Interviewer: The target is a bacterial CoA-binding domain-containing protein: MKIVLVGASNDRKKYWNIILRDLISKWHTVIPVNAKENEIEWIKCYRNISLIEELFDVINIVTPSEITLEILKQANELWYKKIWCQPWSSDNMVKKYLTDNDFDYIVDACIMMEKIN

The starting minibinder is: DPESEKLITLVFYTLAFLFQLIRKGVKISKSTVKDVLDILDKIMKREAEEYGAYDSYAEFLFFAKFVEEKFAKNQ

Predicted starting complex, target first:
């Protein structure tokens, strides 16, 4: 799969970086998104999901829930409707927004532990 | 420090795996969940104090709280 990962970090001790390395080890393509970085683990990093110029399958979000909501508002405007929120990246407001705006979503599941095609 | 990175990576895999078992309805005793989380907390606390991994420890605490909440809902 080609997976956009929002919440990117070059700190190899951070959960986001662990997820990135896990997905690559399973032969997925990862598109990192981080407002502060141009490159993560030798992969080009976009500052914002609006700047992505390639096709992808899903947006995986690993941010605090209030940041997640901001990302989802952007994703909705861009018609990116396939969302995966890591376990602590959603709350009741995020879940309501996902439902109210007809997203195709997974919440409360860690992408490292799920079988993905 | 490469050893600290490896240990923290293992902690997050263990935590994510525990969460996955709970999410899939695998029966796990309350004492087992507590014991695993306490062990992982002790490791992360030490990594924060010795290697400055306070940001990682904060992420661990958020995730661990979420695991506990999911476990409680599933009881």
């Amino acid at each position: 799969m080609k997976i956009v990962l929002v919440g990117a970090s070059n700190d190899r001790k951070k959960y986001w970086n662990i997820i990135l390395r896990d997905l690559i080890s399973k032969w997925h393509t990862v598109i990192p998104v981080n407002a502060k970085e141009n490159e993560i683990e030798w992969i080009k990093c976009y500052r914002n999901i609006s700047l992505i110029e390639e096709l992808f399958d899903v947006i995986n979000i690993v941010t605090p829930s209030e940041i997640t909501l901001e990302i989802l508002k952007q994703a909705n405007e861009l018609w990116y409707k396939k969302i995966w929120c890591q376990p602590w990246s959603s709350d009741n407001m995020v879940k309501k927004y996902l439902t109210d705006n007809d997203f195709d979503y997974i919440v409360d599941a860690c992408i490292m532990m799920e079988k993905i095609n | 420090d490469p050893e600290s990175e490896k240990l923290i990576t293992l902690v997050f895999y263990t935590l994510a795996f525990l969460f996955q078992l709970i999410r899939k309805g695998v029966k796990i005793s309350k004492s087992t969940v507590k014991d695993v989380l306490d062990i992982l907390d002790k490791i992360m606390k030490r990594e924060a104090e010795e290697y400055g991994a306070y940001d990682s420890y904060a992420e661990f605490l958020f995730f661990a709280k979420f695991v506990e909440e999911k476990f409680a809902k599933n009881q």

Designer: All structures and binding effects here are model predictions, so experiments might show something different.

Interviewer: Binder E59, in helix 3, forms a salt bridge with target K14, touches W88 and hydrogen-bonds to the Y15 backbone. Does E59→K improve binding, or is it a liability?

Designer: It's a predicted liability. The variant cannot be placed reliably on the target, perhaps because the reversed charge repels K14.

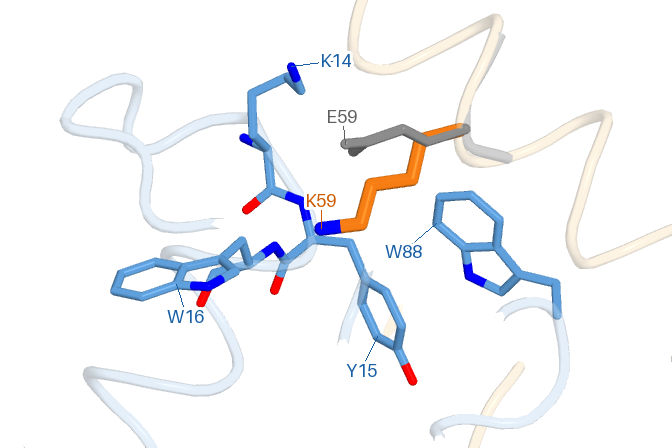
E59→K overlaid on the earlier pose near target K14, Y15 and W88, with the old side chain gray, the new one orange and target residues blue. Here and below, any dashes link polar atoms that lie close in one sampled model; some don't hold up in repeat predictions, and the text doesn't count them.

Interviewer: Binder F62, also in helix 3, rests against target W88. Is F62→M worth it?

Designer: Probably, yes: a large gain is predicted. Methionine still touches W88, and its flexibility may give a closer fit than a rigid ring. This becomes the reference, the design to beat.

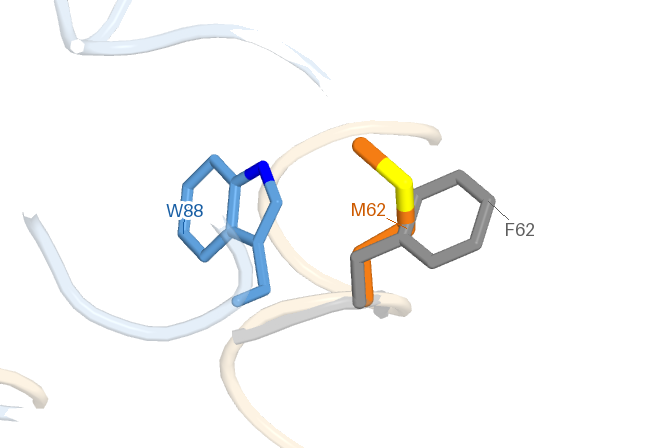
F62→M beside target W88.

Interviewer: In binder helix 1, T9 touches target I18, F19 touches P87 and D108, and Q20 hydrogen-bonds to E114 and the M113 backbone. In helix 3, F66 covers target P87, W88 and D108. Suppose T9→D, F19→N, Q20→Y and F66→H come together?

Designer: Binding would likely improve, and all four enter the reference. D9 gains a salt bridge to target R21, Y20 lies against M113 and E114, and N19 and H66 hydrogen-bond to the D108 and W88 backbones, respectively. Binder K70 also pairs with target D108. Better polar matching may help, but no single change can take the credit.

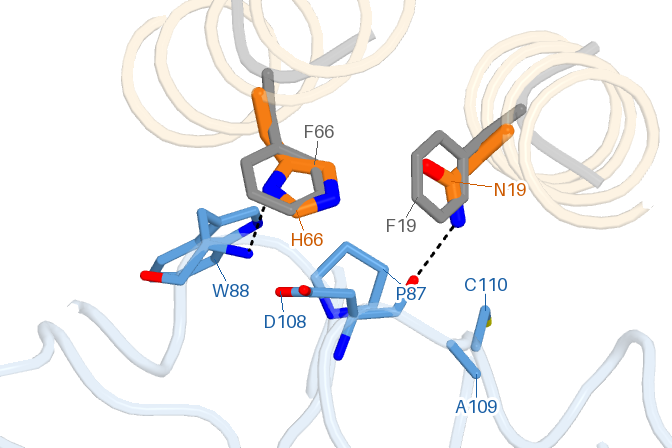
F66→H and F19→N near target P87, W88 and D108.

Interviewer: Binder D55, in helix 3, touches target K14 and sits near the like-charged D11. Claim: D55→W makes a better binder. Agree or disagree?

Designer: Disagree; it's predicted to be about equal. Tryptophan finds no lasting contact, so relief from repulsion may merely offset the lost K14 contact. D55 stays.

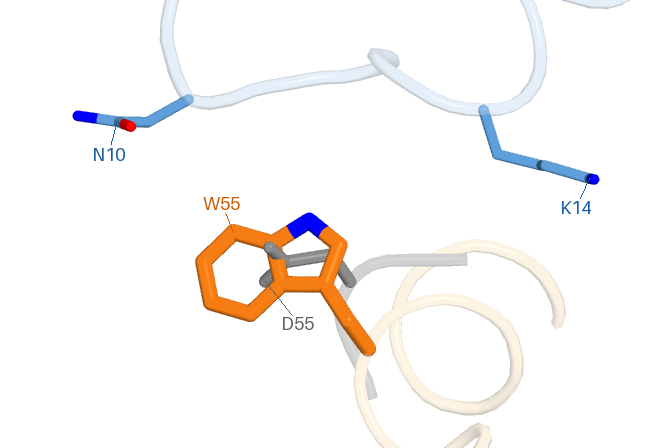
D55→W near target N10 and K14.

Interviewer: Binder S4, early in helix 1, hydrogen-bonds to target K13. Does S4→A enhance binding?

Designer: No, it reduces predicted binding. Alanine has no stable hold on the target, probably because that bond needs the hydroxyl.

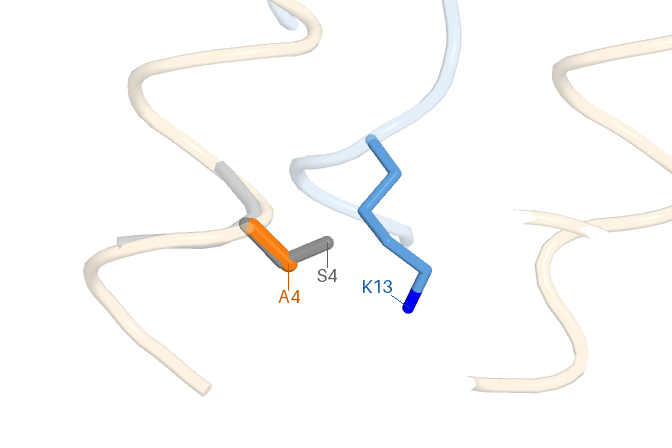
S4→A beside target K13.

Interviewer: Back to binder E59, which meets target K14, Y15 and W88. Is E59→I an improvement or a liability?

Designer: A major liability in the prediction. Isoleucine touches target D11 and K14 but makes neither the salt bridge nor the backbone hydrogen bond. Together with the lysine round, this suggests the site needs the carboxylate.

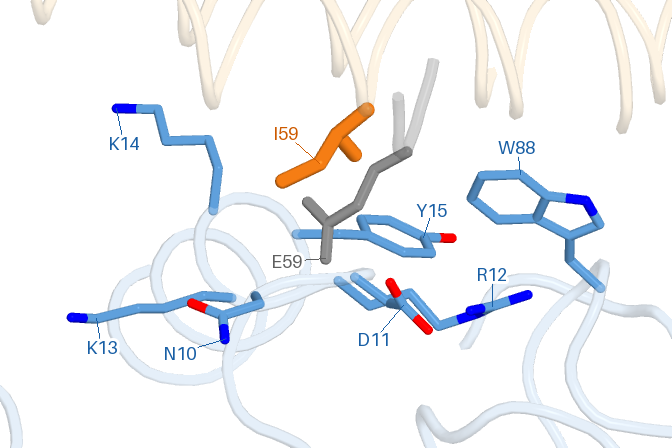
E59→I among target D11, K14, Y15 and W88.

Interviewer: Binder A16, in helix 1, sits against target C110 and M113. Is A16→I worth making?

Designer: Probably not; binding is predicted to fall. Isoleucine adds target Y15 and M112, but binder Y13 loses target D22 and M113. The extra bulk seems to displace its neighbour.

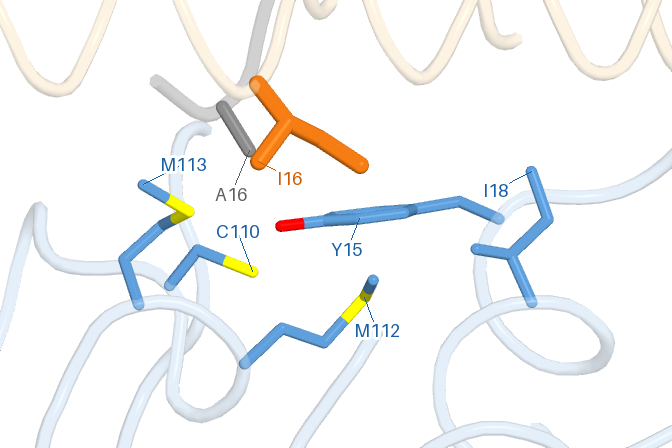
A16→I among target Y15, C110, M112 and M113.

Interviewer: That binder Y13 hydrogen-bonds to target D22 and leans on M112 and M113. What would happen with Y13→V?

Designer: Binding is expected to weaken greatly. Valine only grazes the methionines and cannot bond to D22. Tyrosine's reach and polar tip probably both matter.

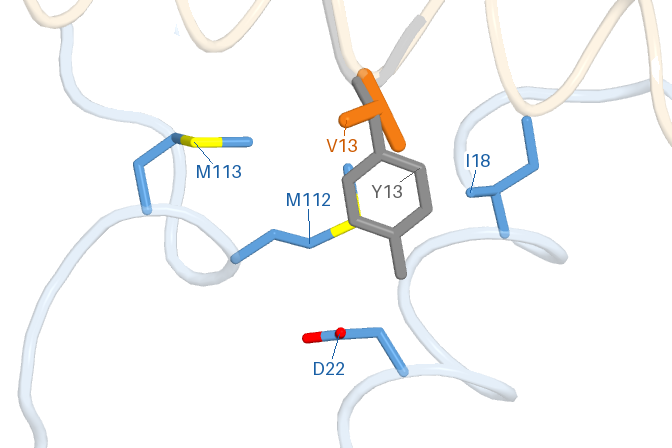
Y13→V near target D22, M112 and M113.

Interviewer: Binder R23, late in helix 1, touches target A109 and forms a salt bridge with E114. Claim: R23→W beats the reference. Agree?

Designer: Disagree; modelled binding is worse. Tryptophan touches both residues, but contact alone apparently cannot replace the charge pair.

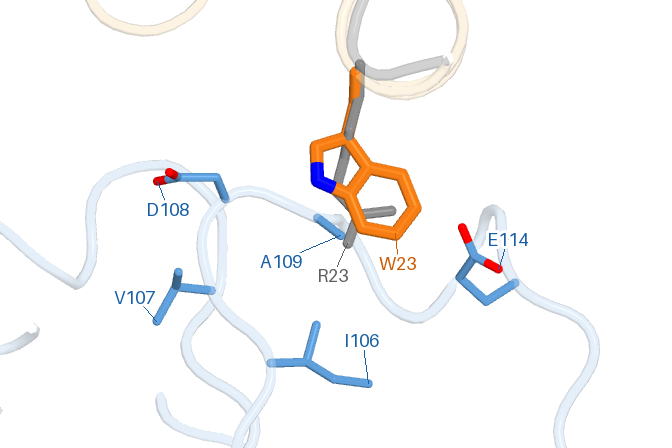
R23→W near target A109 and E114.

Interviewer: Binder F63, in helix 3, nestles among target Y15, P87 and W88. Does F63→Y enhance binding?

Designer: No, predicted binding drops. Tyrosine keeps those contacts and adds a hydrogen bond to Y15, so the contacts don't explain it. Taking its hydroxyl out of water may cost more than the bond returns.

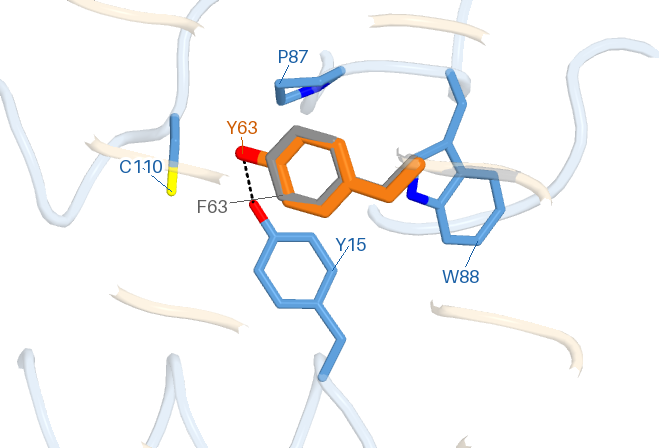
F63→Y among target Y15, P87 and W88.

Interviewer: In that same pocket, does F63→I help, or is it a liability?

Designer: It's computed to be a severe liability. Isoleucine misses target P87, and binder M62 loses target W88. The pocket seems to suit a flat, wholly nonpolar ring.

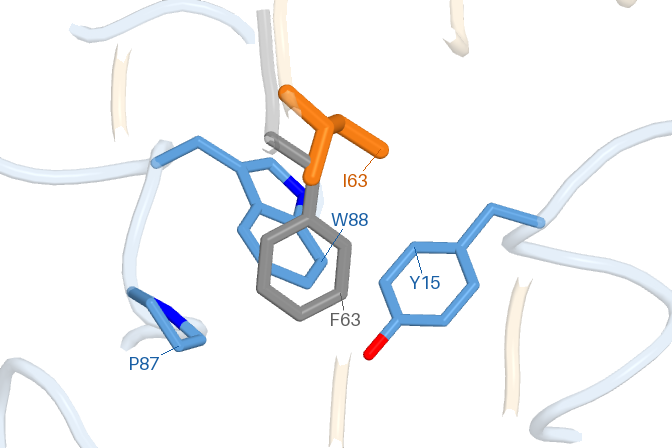
F63→I beside target Y15, P87 and W88.

Interviewer: Binder D9 touches target I18 and pairs with R21. What about D9→Y: worth it?

Designer: Probably not; weaker binding is predicted. Tyrosine keeps I18 but gives up the salt bridge, and binder Y13 loses target D22. Both losses could contribute.

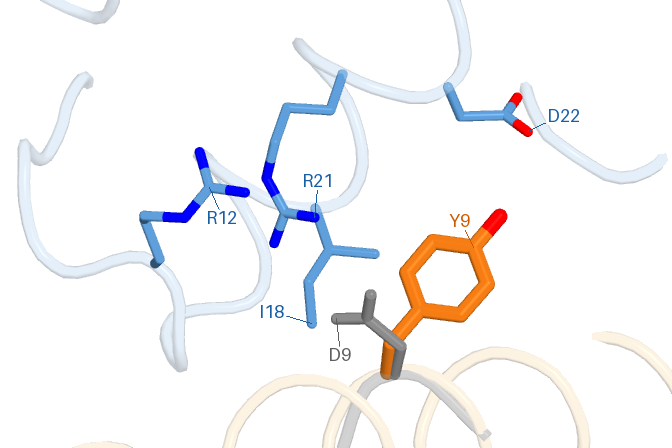
D9→Y near target I18, R21 and D22.

Interviewer: Along binder helix 1, E5 pairs with target R12 and touches K13, A16 meets C110 and M113, F17 touches M113, and K24 brushes E114. Suppose E5→D, A16→V, F17→A and K24→E are introduced?

Designer: Binding would probably weaken. In the model, D5 only skims target K14, while A17 and E24 hold no steady contact. V16 adds target Y15 and M112 as binder Y13 loses D22 and M113. That echoes A16→I, although this round cannot separate the causes.

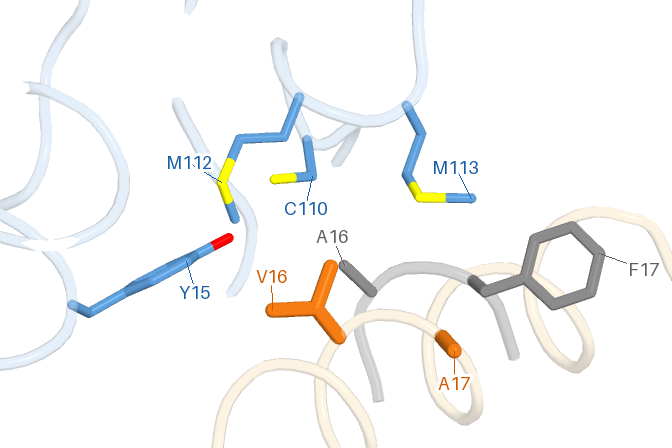
A16→V and F17→A near target Y15, C110, M112 and M113.

Interviewer: Binder E5, D9 and E59 pair with target R12, R21 and K14, respectively, and binder F12 lies against target Y15 and I18. Claim: combining E5→S, D9→F, F12→L and E59→P gives a better binder. Agree?

Designer: Disagree; it's predicted to be far worse, with no dependable bound arrangement. Three acids disappear, and proline may distort helix 3, but the blame cannot be apportioned.

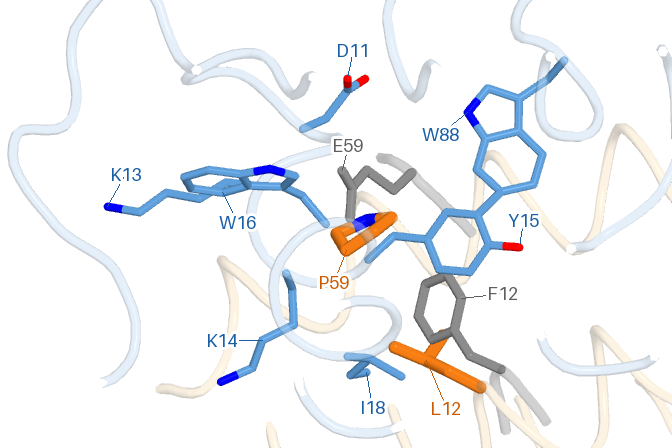
E59→P and F12→L near target K14, Y15, I18 and W88.

Interviewer: Take binder D9 alone again, beside target I18 and R21. Does D9→G enhance binding?

Designer: No, it sharply reduces computed binding. Glycine hardly reaches I18, the salt bridge goes, and binder H66 loses target W88. Glycine may also loosen the helix.

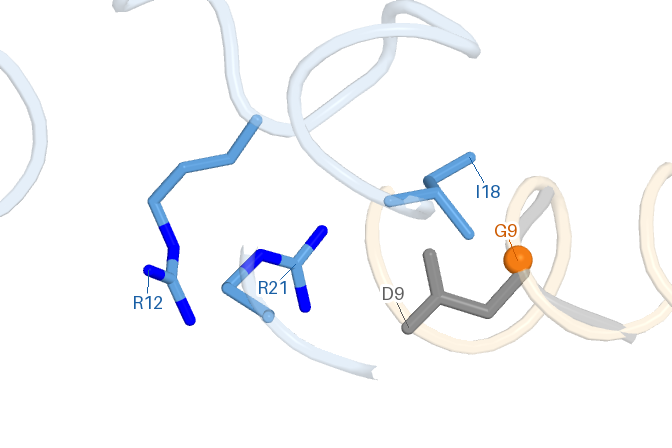
D9→G near target R12, I18 and R21.

Interviewer: Binder S56, in helix 3, touches target K13 and hydrogen-bonds to its backbone. Does S56→E improve binding, or is it a liability?

Designer: It improves predicted binding and joins the reference. Glutamate lies against target K14, which binder F12 now touches too, and binder E59 takes over bonding to the K13 backbone. Another acid plausibly suits this basic patch, although E56 itself shows no salt bridge.

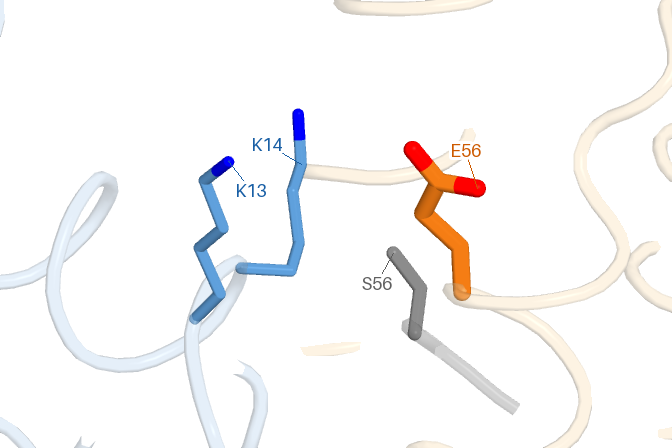
S56→E beside target K13 and K14.

Interviewer: Binder D9 now pairs with both target K14 and R21, still touching I18. Is D9→A worth it?

Designer: Probably not; a steep fall is predicted. Alanine keeps I18 but loses both salt bridges. As with tyrosine and glycine, the missing charge is the likely problem.

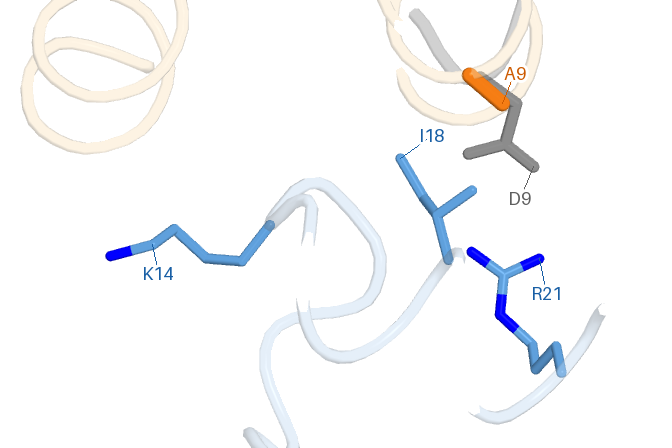
D9→A near target K14, I18 and R21.

Interviewer: Binder A16 still rests on target C110 and M113. Suppose A16→E is introduced?

Designer: Binding is expected to weaken greatly. Glutamate touches target Y15 and C110, but both it and binder Y13 lose M113. It is probably too large, like isoleucine and valine, and also puts a charge in a mostly nonpolar spot.

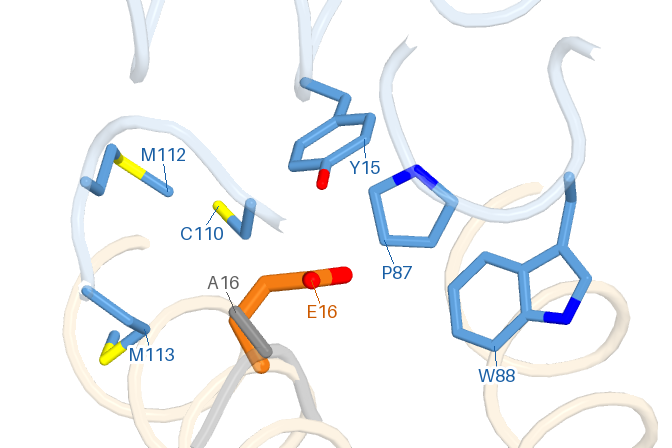
A16→E among target Y15, C110, M112 and M113.

Interviewer: Which design comes out best overall?

Designer: The one carrying F62→M, T9→D, F19→N, Q20→Y, F66→H and S56→E. It is predicted to bind far better than the start, with a confidently modelled interface: DPESEKLIDLVFYTLAFLNYLIRKGVKISKSTVKDVLDILDKIMKREAEEYGAYDEYAEFLMFAKHVEEKFAKNQ

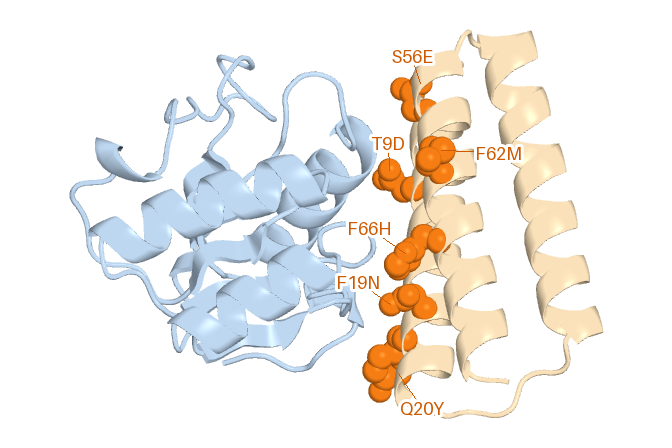
The whole final complex, with the target pale blue, the binder pale orange and side chains that differ from the start as orange spheres.

Interviewer: So what does this target want from a binder?

Designer: The predictions favor a snug nonpolar centre edged with matching charges. Binder D9 and E59 supply acids to the basic region around target K14 and R21, with E59 also bonding to the backbone, and glutamate at 56 helps nearby. At the acidic end, binder R23 and K70 pair with target E114 and D108.

In the centre, they favor a small alanine at binder position 16, tyrosine at 13 reaching target D22 and the methionines, phenylalanine at 63 among target Y15, P87 and W88, and flexible methionine at 62 against W88. Binder F12, N19, Y20 and H66 also make contacts, though their separate contributions are unknown.

They disfavor removing the acids at 9 or 59, enlarging 16, replacing the rings at 13 or 63 with branched side chains, adding a hydroxyl at 63, and giving up S4 or R23. Extra contacts alone do not promise better predicted binding, especially when they cost a neighbour its own.